User: The target is a mannose-6-phosphate isomerase-like protein (cupin superfamily) from Actinomycetota.

Target sequence: MNQNVVSDSADVYPAKFVSKPWGREMIFAEIDDLYVGKVLYVNAGESLSLQLHNEKTETICVVAGRGRLEFGSDPDALEGAAFGPGDVVHLPAGVLHRLSAEENLVVAEVSTAFSGWRDDVVRVDDRYGRSGTTAP

Starting nanobody, numbered sequentially: QVQLQESGGGLVQAGGSLRLSCAASGTTLSLYLNGWYRQAPGKEREFVATIAPRGITNYADSVKGRFTISRDNAKNTVYLQMNSLKPEDTAVYYCAVWDSRDGIKRYWGQGTQVTVSS

The two are predicted to dock like this:
């Protein structure tokens, strides 16, 4: 069986939205074994969990708004940086990261679409009670 | 109640090996990030290694290639294999789990002393 399914015709279709406690995400690409494409809409004052991925690698870019990115290998000594329009970060598997919105934040994300990517999150600290789960 | 109990510390000659164990109760280690830290006298506690639920690991540069973190899920126990030990590895070693369900960001064990002599 061919593991890489690519449509051989163009079509226009609506994006998929997933509600999150911090806002919502729009998934516009889910091409198994190739890539995932998302836009994250993070409400001002909200924060994603402190998390890592076991296998997923991803790159994120701020499209609009302003926020802060924390990252590193040591959960007790993370680096931090302001994260605003045009800023890009590449996050390899295993790197801890947490994205927080100071203003309503719009972030583009591309990531690897390996088998099981939908459940590949380890939440180390989560203000919304999702630690130990992969719940949206 | 999350409890972590380290064991396996002791006195060892430089170049030697030790294996530390950390048995957990009140948590399931395989659901959370687990780690080892160490603290030498007069110094701040420093990161040594972590292991994630599906096995990805990270190490401090000072221990890469010499130390290996692993976990036995059936025994709910995380290990630190320490090889090629140096005097500068002398410290109290603490295990940790980032089980934050109760608003506590991570739990520490009581620590086990490792002393590496010349």
């Amino acid at each position: 069986m061919n593991q890489n399914v690519v449509s051989d015709s163009a079509d226009v279709y609506p994006a998929k939205f997933v509600s999150k406690p911090w806002g919502r995400e729009m998934i516009f690409a889910e091409i198994d074994d190739l890539y995932v494409g998302k836009v994250l809409y993070v409400n001002a004052g909200e924060s994603l969990s402190l998390q890592l991925h076991n296998e997923k690698t991803e790159t994120i870019c701020v499209v609009a708004g302003r926020g802060r990115l924390e990252f590193g290998s040591d959960p007790d000594a993370l680096e931090g940086a302001a994260f605003g329009p045009g800023d890009v970060v590449h996050l390899p598997a295993g790197v801890l990261h947490r994205l927080s919105a100071e203003e309503n934040l719009v972030v583009a994300e591309v990531s690897t679409a390996f088998s099981g990517w939908r459940d590949d999150v380890v939440r180390v600290d989560d203000r919304y009670g999702r630690s130990g789960t992969t719940a949206p | 109640q999350v409890q972590l109990q380290e064991s396996g510390g002791g006195l060892v000659q430089a170049g030697g090996s030790l294996r530390l164990s950390c048995a957990a109760s009140g948590t399931t280690l395989s659901l959370y990030l687990n780690g080892w830290y160490r603290q030498a006298p007069g110094k701040e506690r420093e990161f040594v290694a972590t292991i994630a639920p599906r096995g990805i690991t990270n190490y401090a540069d000072s221990v890469k290639g010499r130390f290996t973190i692993s976990r036995d899920n059936a025994k709910n126990t995380v290990y630190l294999q320490m090889n090629s030990l140096k005097p500068e590895d002398t410290a109290v070693y603490y295990c940790a789990v980032w089980d934050s369900r109760d608003g506590i960001k991570r739990y520490w064990g009581q620590g086990t002393q490792v002393t590496v002599s010349s």

All structures and effects described here are computed predictions, and no binding has been measured.

The first round is Pro53→Trp + Arg54→Ser + Arg106→His. In the binder's CDR2, Pro53 rests on target Val122, and Arg54 lies against target Asn54 with a backbone hydrogen bond. In CDR3, Arg106 forms a salt bridge with target Asp76. What happens?

Reply: Predicted binding is greatly reduced, and the nanobody has no reliable placement. Tryptophan may be too bulky for the proline's spot, but any of the three mutations could be responsible.

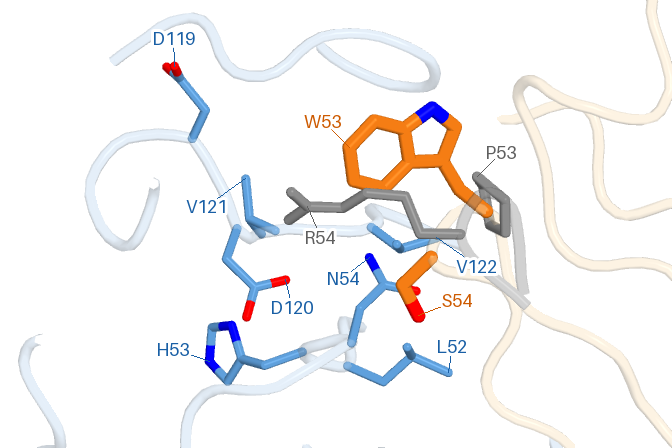
Pro53→Trp and Arg54→Ser overlaid on the earlier pose near target Asn54 and Val122, with old side chains gray, new ones orange and target residues blue. Each close-up shows one of several predicted models, with close polar atoms joined by dashes; the text counts only contacts that most of the models share.

User: What about Leu31→Tyr + Ser100→Glu + Lys105→Val? Leu31 in CDR1 grazes target Gly132. In CDR3, Ser100 hydrogen-bonds to the target's Ser131 and Val124 backbone, while Lys105 makes a salt bridge with target Asp125.

Reply: The combination is predicted to be very harmful. No dependable complex emerges. Removing a positive charge and adding a negative one near target Asp125 could be costly, though the effects cannot be separated.

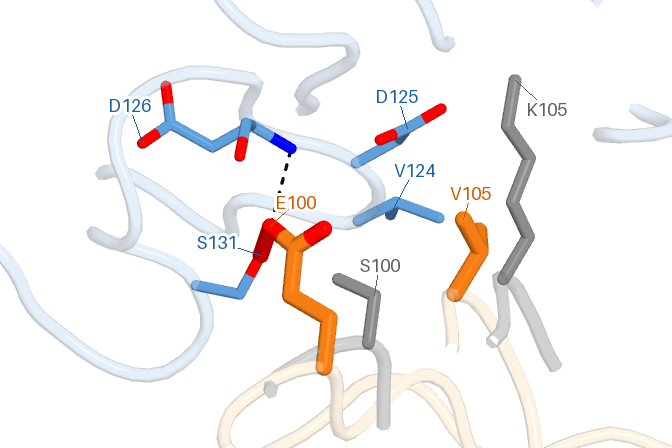
Ser100→Glu and Lys105→Val beside target Val124, Asp125, Asp126 and Ser131.

User: And Leu33→Phe alone? This CDR1 leucine sits against target Val124.

Reply: It is predicted to weaken binding sharply, leaving the binder's position uncertain. Both side chains are hydrophobic, so size and shape probably matter here.

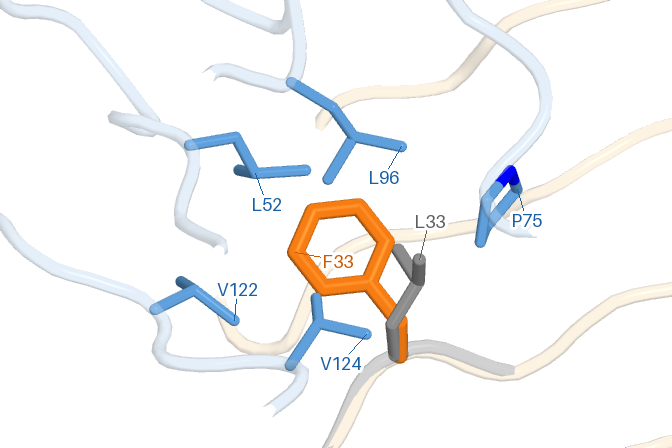
Leu33→Phe overlaid on the earlier pose near target Leu52, Val122 and Val124.

User: Next is Pro53→Thr + Arg54→Leu + Arg106→His, again replacing the residues that meet target Val122, Asn54 and Asp76.

Reply: Predicted binding is reduced. Thr53 keeps touching target Val122 and hydrogen-bonds to target Asn54, Leu54 preserves the arginine's contacts, and binder Ala52 now reaches target Leu52. His106 offers target Asp76 a hydrogen bond in place of the salt bridge, a plausible cost that this round does not isolate.

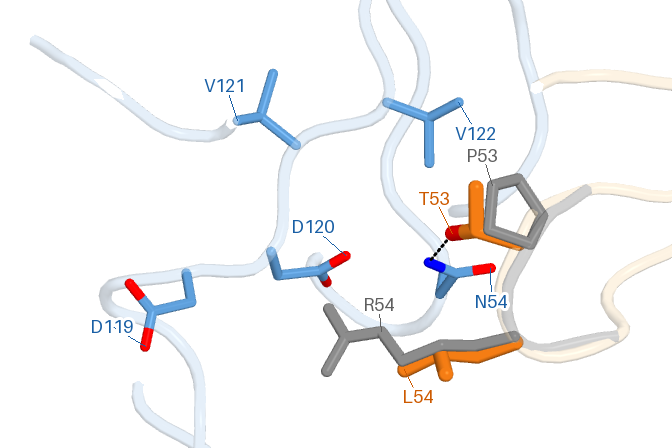
Pro53→Thr and Arg54→Leu near target Asn54 and Val122.

User: How does Ile56→Tyr fare? Ile56, in CDR2, leans on target Ala93 and Gly94.

Reply: This mutation is predicted to be harmful. The tyrosine retains both contacts and hydrogen-bonds to the backbone of target Ala93. However, binder Arg54 loses its backbone bond to target Asn54, and binder Asn58 slips off target Ser73, suggesting that the larger ring displaces its neighbors.

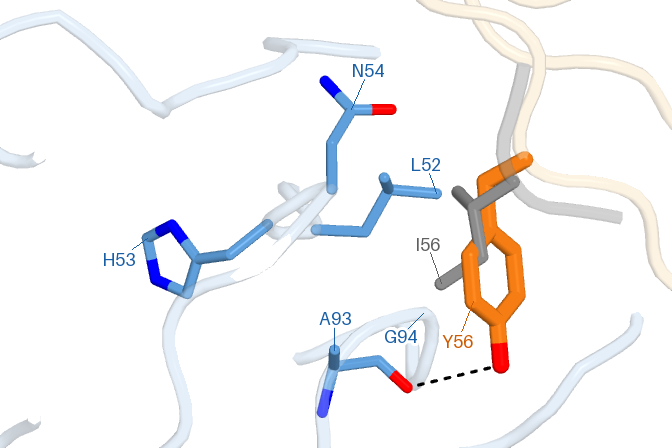
Ile56→Tyr beside target Asn54, Ala93 and Gly94.

User: What does Arg54→Gly do? The arginine has both side-by-side contact and a backbone hydrogen bond with target Asn54.

Reply: Predicted binding is improved, and this design replaces the start as the incumbent. Glycine keeps only the backbone bond. The side chain seems dispensable, and glycine's flexibility may let the loop settle more comfortably.

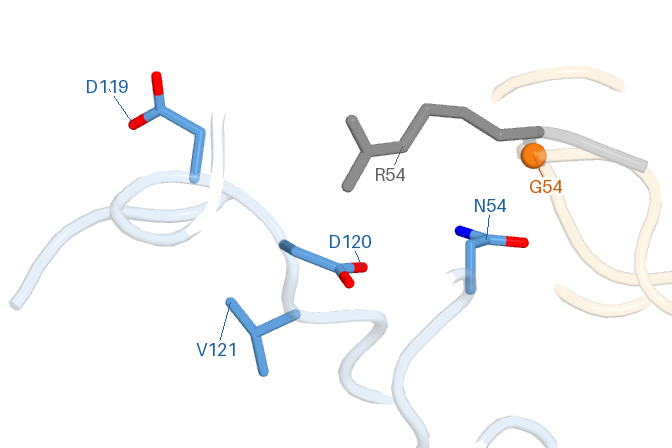
Arg54→Gly near target Asn54, Asp119, Asp120 and Val121.

User: And Ser100→Gln? In the incumbent, the serine hydrogen-bonds to target Ser131.

Reply: Predicted binding is essentially unchanged, so serine stays. Glutamine leaves target Ser131 to touch and hydrogen-bond with target Asp125, apparently an even trade.

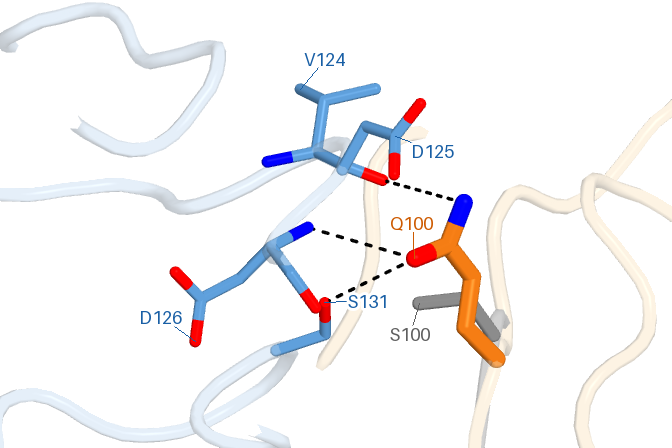
Ser100→Gln beside target Asp125 and Ser131.

User: What about Leu33→Thr, at the leucine that touches target Val124?

Reply: It is predicted to be highly harmful, and no trustworthy arrangement is found. With both a larger aromatic and a smaller polar residue faring badly, this spot appears to need leucine's particular hydrophobic fit.

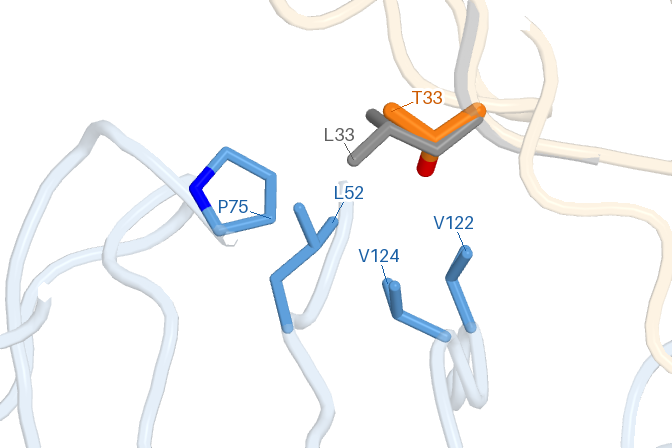
Leu33→Thr overlaid on the earlier pose near target Pro75, Val122 and Val124.

User: Next comes Gly54→Phe. The glycine's contact is its backbone hydrogen bond to target Asn54.

Reply: Predicted binding is much reduced. Phenylalanine lies against target Asn54, but the hydrogen bond is gone. Backbone geometry likely counts for more here than added surface.

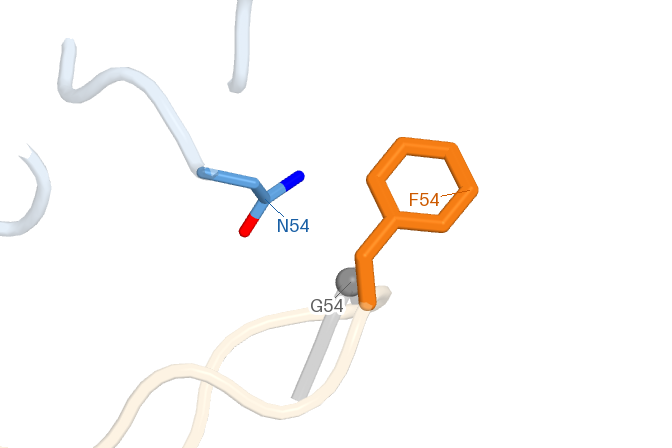
Gly54→Phe beside target Asn54.

User: How about Ser100→Asp, replacing the serine bonded to target Ser131?

Reply: That is predicted to strengthen binding, and it joins Gly54 in the incumbent. Aspartate keeps the bond to target Ser131 and adds one to the backbone of target Asp126. Binder Tyr32 gains contact with target Ser131, and binder Ala52 with target Val122. These gains presumably outweigh the like charge of nearby target Asp125.

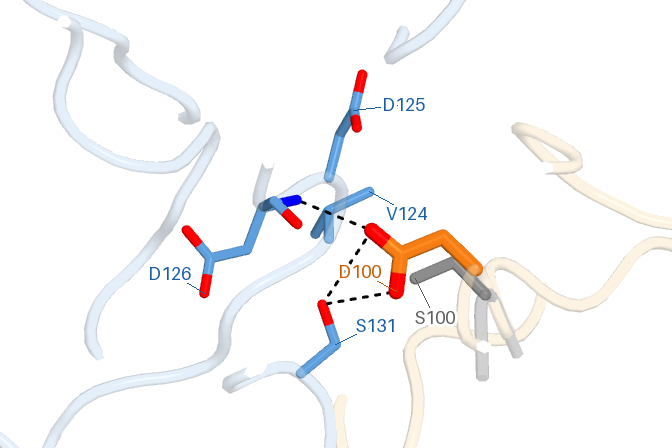
Ser100→Asp beside target Asp125, Asp126 and Ser131.

User: And Asn58→Gln? This CDR2 asparagine hydrogen-bonds to the backbone of target Gly94.

Reply: The mutation is predicted to be harmless, with no clear benefit, and is not kept. Glutamine retains that bond, adds one to target Ser73 and nestles against both residues. Binder Ala52 loses touch with target Val122, which may cancel the gain.

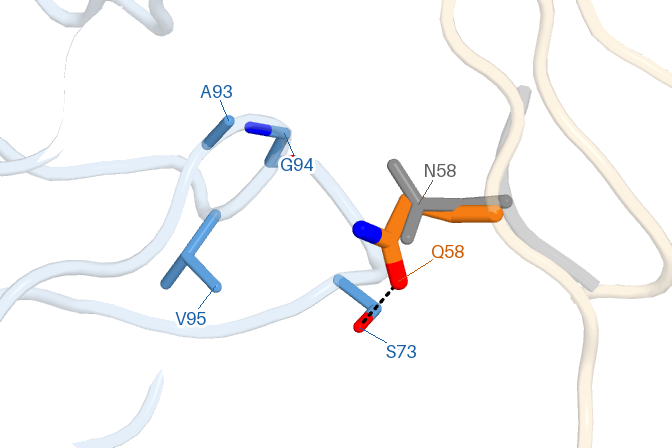
Asn58→Gln near target Ser73 and Gly94.

User: What follows from Gly55→Gln + Ile56→Asn + Trp98→Thr? Gly55 and Ile56 both make backbone hydrogen bonds to target Asn54, and Ile56 rests against target Asn54, Ala93 and Gly94. Trp98, in CDR3, spans target Pro75 and Val124.

Reply: Together they are predicted to weaken binding severely. The binder cannot be placed with confidence. Losing two hydrophobic side chains and a flexible glycine could all contribute.

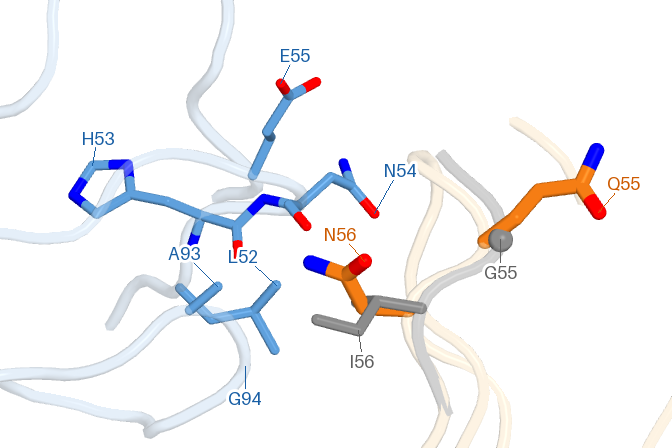
Gly55→Gln and Ile56→Asn overlaid on the earlier pose near target Asn54, Ala93 and Gly94.

User: What follows from Tyr32→Phe + Thr50→Trp + Asn58→Gln? Tyr32, in CDR1, covers target Ser131 and Gly132. In CDR2, Thr50 only brushes target Pro75, and Asn58 bonds to the backbone of target Gly94.

Reply: The set is predicted to be helpful, and all three enter the incumbent. Trp50 lies against target Leu52, Pro75 and Gly94 and hydrogen-bonds to the backbone of target Ser73. Phe32 keeps the tyrosine's contacts, while Gln58 merely skims target Ser73 and Gly94. Tryptophan filling an underused hydrophobic patch is a plausible explanation, but it is not tested alone.

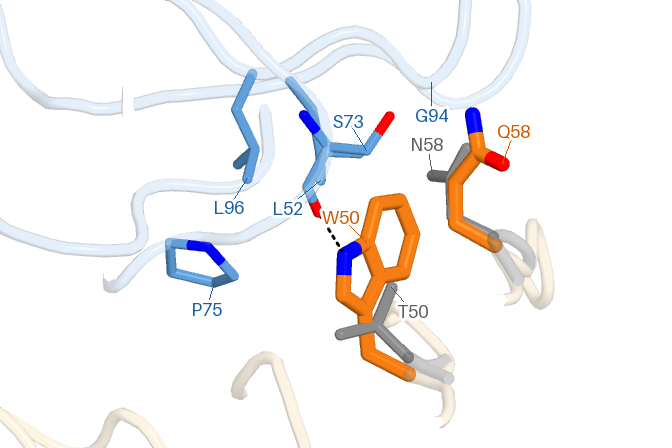
Thr50→Trp and Asn58→Gln near target Leu52, Ser73, Pro75 and Gly94.

User: Next is Pro53→Arg + Ile56→Pro + Arg101→Tyr. Pro53 touches target Val122, Ile56 touches target Asn54 and Ala93, and both have backbone bonds to that asparagine. Arg101, in CDR3, scarcely reaches target Ser131.

Reply: Predicted binding is sharply reduced, with no credible docking. Proline lacks a backbone amide hydrogen and might disrupt the loop's bonding at position 56, though the other mutations may matter as much.

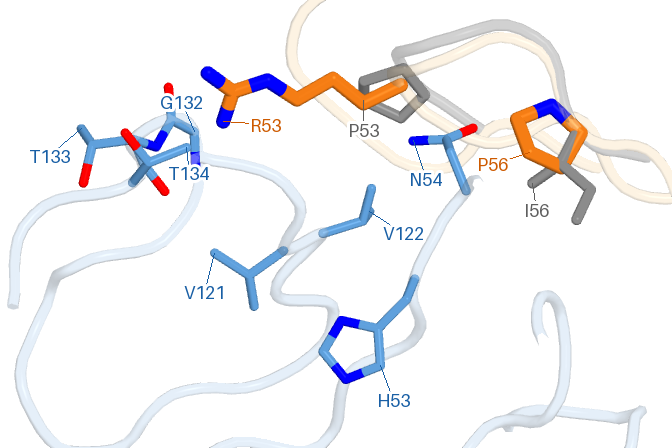
Pro53→Arg and Ile56→Pro overlaid on the earlier pose near target Asn54 and Val122.

User: What about Asp100→Arg? The aspartate sits near the negative charge of target Asp125 and hydrogen-bonds to the target's Ser131 and Asp126 backbone.

Reply: The charge reversal is predicted to be very harmful. Arginine forms a salt bridge with target Asp125, and binder Gln58 gains a bond to the backbone of target Gly94. Yet both of the aspartate's hydrogen bonds vanish, binder Phe32 leaves target Ser131, and binder Ala52 leaves target Val122. A short, well-placed hydrogen-bonding group seems worth more than complementary charge.

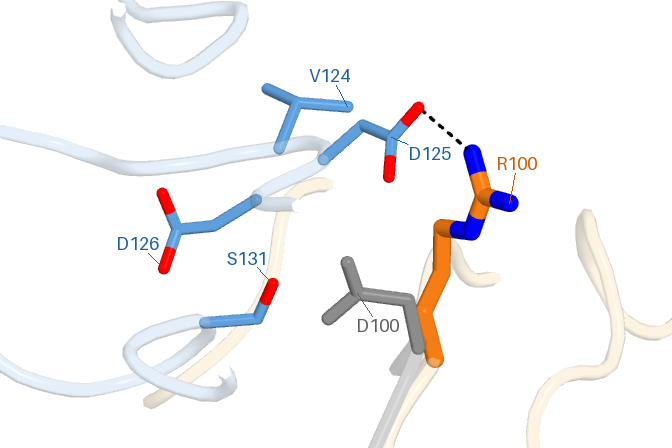
Asp100→Arg beside target Asp125, Asp126 and Ser131.

User: And Ala52→Ile? This CDR2 alanine touches target Val122.

Reply: It is predicted to weaken binding greatly. Isoleucine reaches target Leu52, Asn54 and Val122, and binder Gly54 gains a backbone bond to target Asn54. However, binder Pro53 and Ile56 lose theirs, and binder Trp50 comes away from target Pro75. The extra bulk probably pushes the loop out of position.

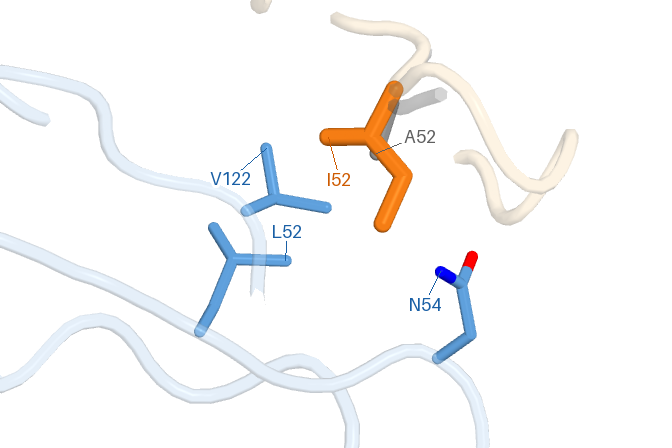
Ala52→Ile among target Leu52, Asn54 and Val122.

User: Which design is best overall?

Reply: It is the incumbent carrying Tyr32→Phe + Thr50→Trp + Arg54→Gly + Asn58→Gln + Ser100→Asp. Its predicted binding is greatly improved over the start, and its interface is modelled with confidence.

Final sequence: QVQLQESGGGLVQAGGSLRLSCAASGTTLSLFLNGWYRQAPGKEREFVAWIAPGGITQYADSVKGRFTISRDNAKNTVYLQMNSLKPEDTAVYYCAVWDDRDGIKRYWGQGTQVTVSS

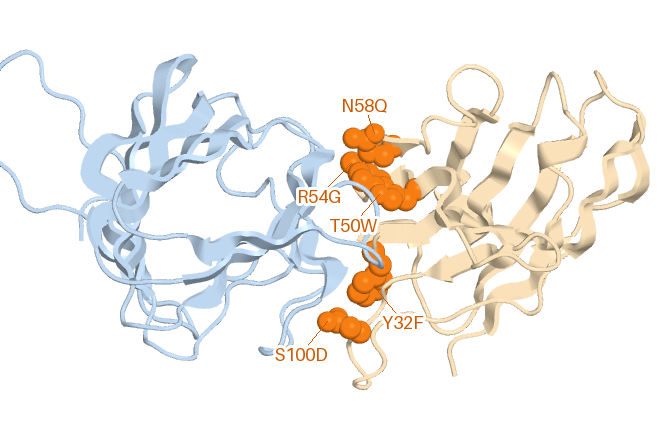
The whole final complex, with the target pale blue, the binder pale orange and side chains that differ from the start as orange spheres.

User: So what does this target want from a binder?

Reply: The predictions favor closely fitted hydrophobic contacts: binder Leu33 on target Val124, binder Trp98 across target Pro75 and Val124, and binder Ala52 and Pro53 on target Val122. Binder Trp50 covers target Leu52, Pro75 and Gly94, although its benefit is seen only together with Phe32 and Gln58.

They also favor a CDR2 backbone that can hydrogen-bond to target Asn54, with glycine at binder position 54 and isoleucine at 56, and a short acceptor, aspartate, at 100 facing target Asp126 and Ser131. Around these, binder Lys105 and Arg106 pair with target Asp125 and Asp76, framework Tyr37 and Phe47 meet target Asp74, and an aromatic ring at binder position 32 covers target Ser131 and Gly132.

They disfavor phenylalanine or threonine at binder position 33, extra bulk at 52, aromatic rings at 54 or 56, and arginine at 100. Several of these add contacts of their own while costing hydrogen bonds, so a new contact is best judged alongside what it displaces.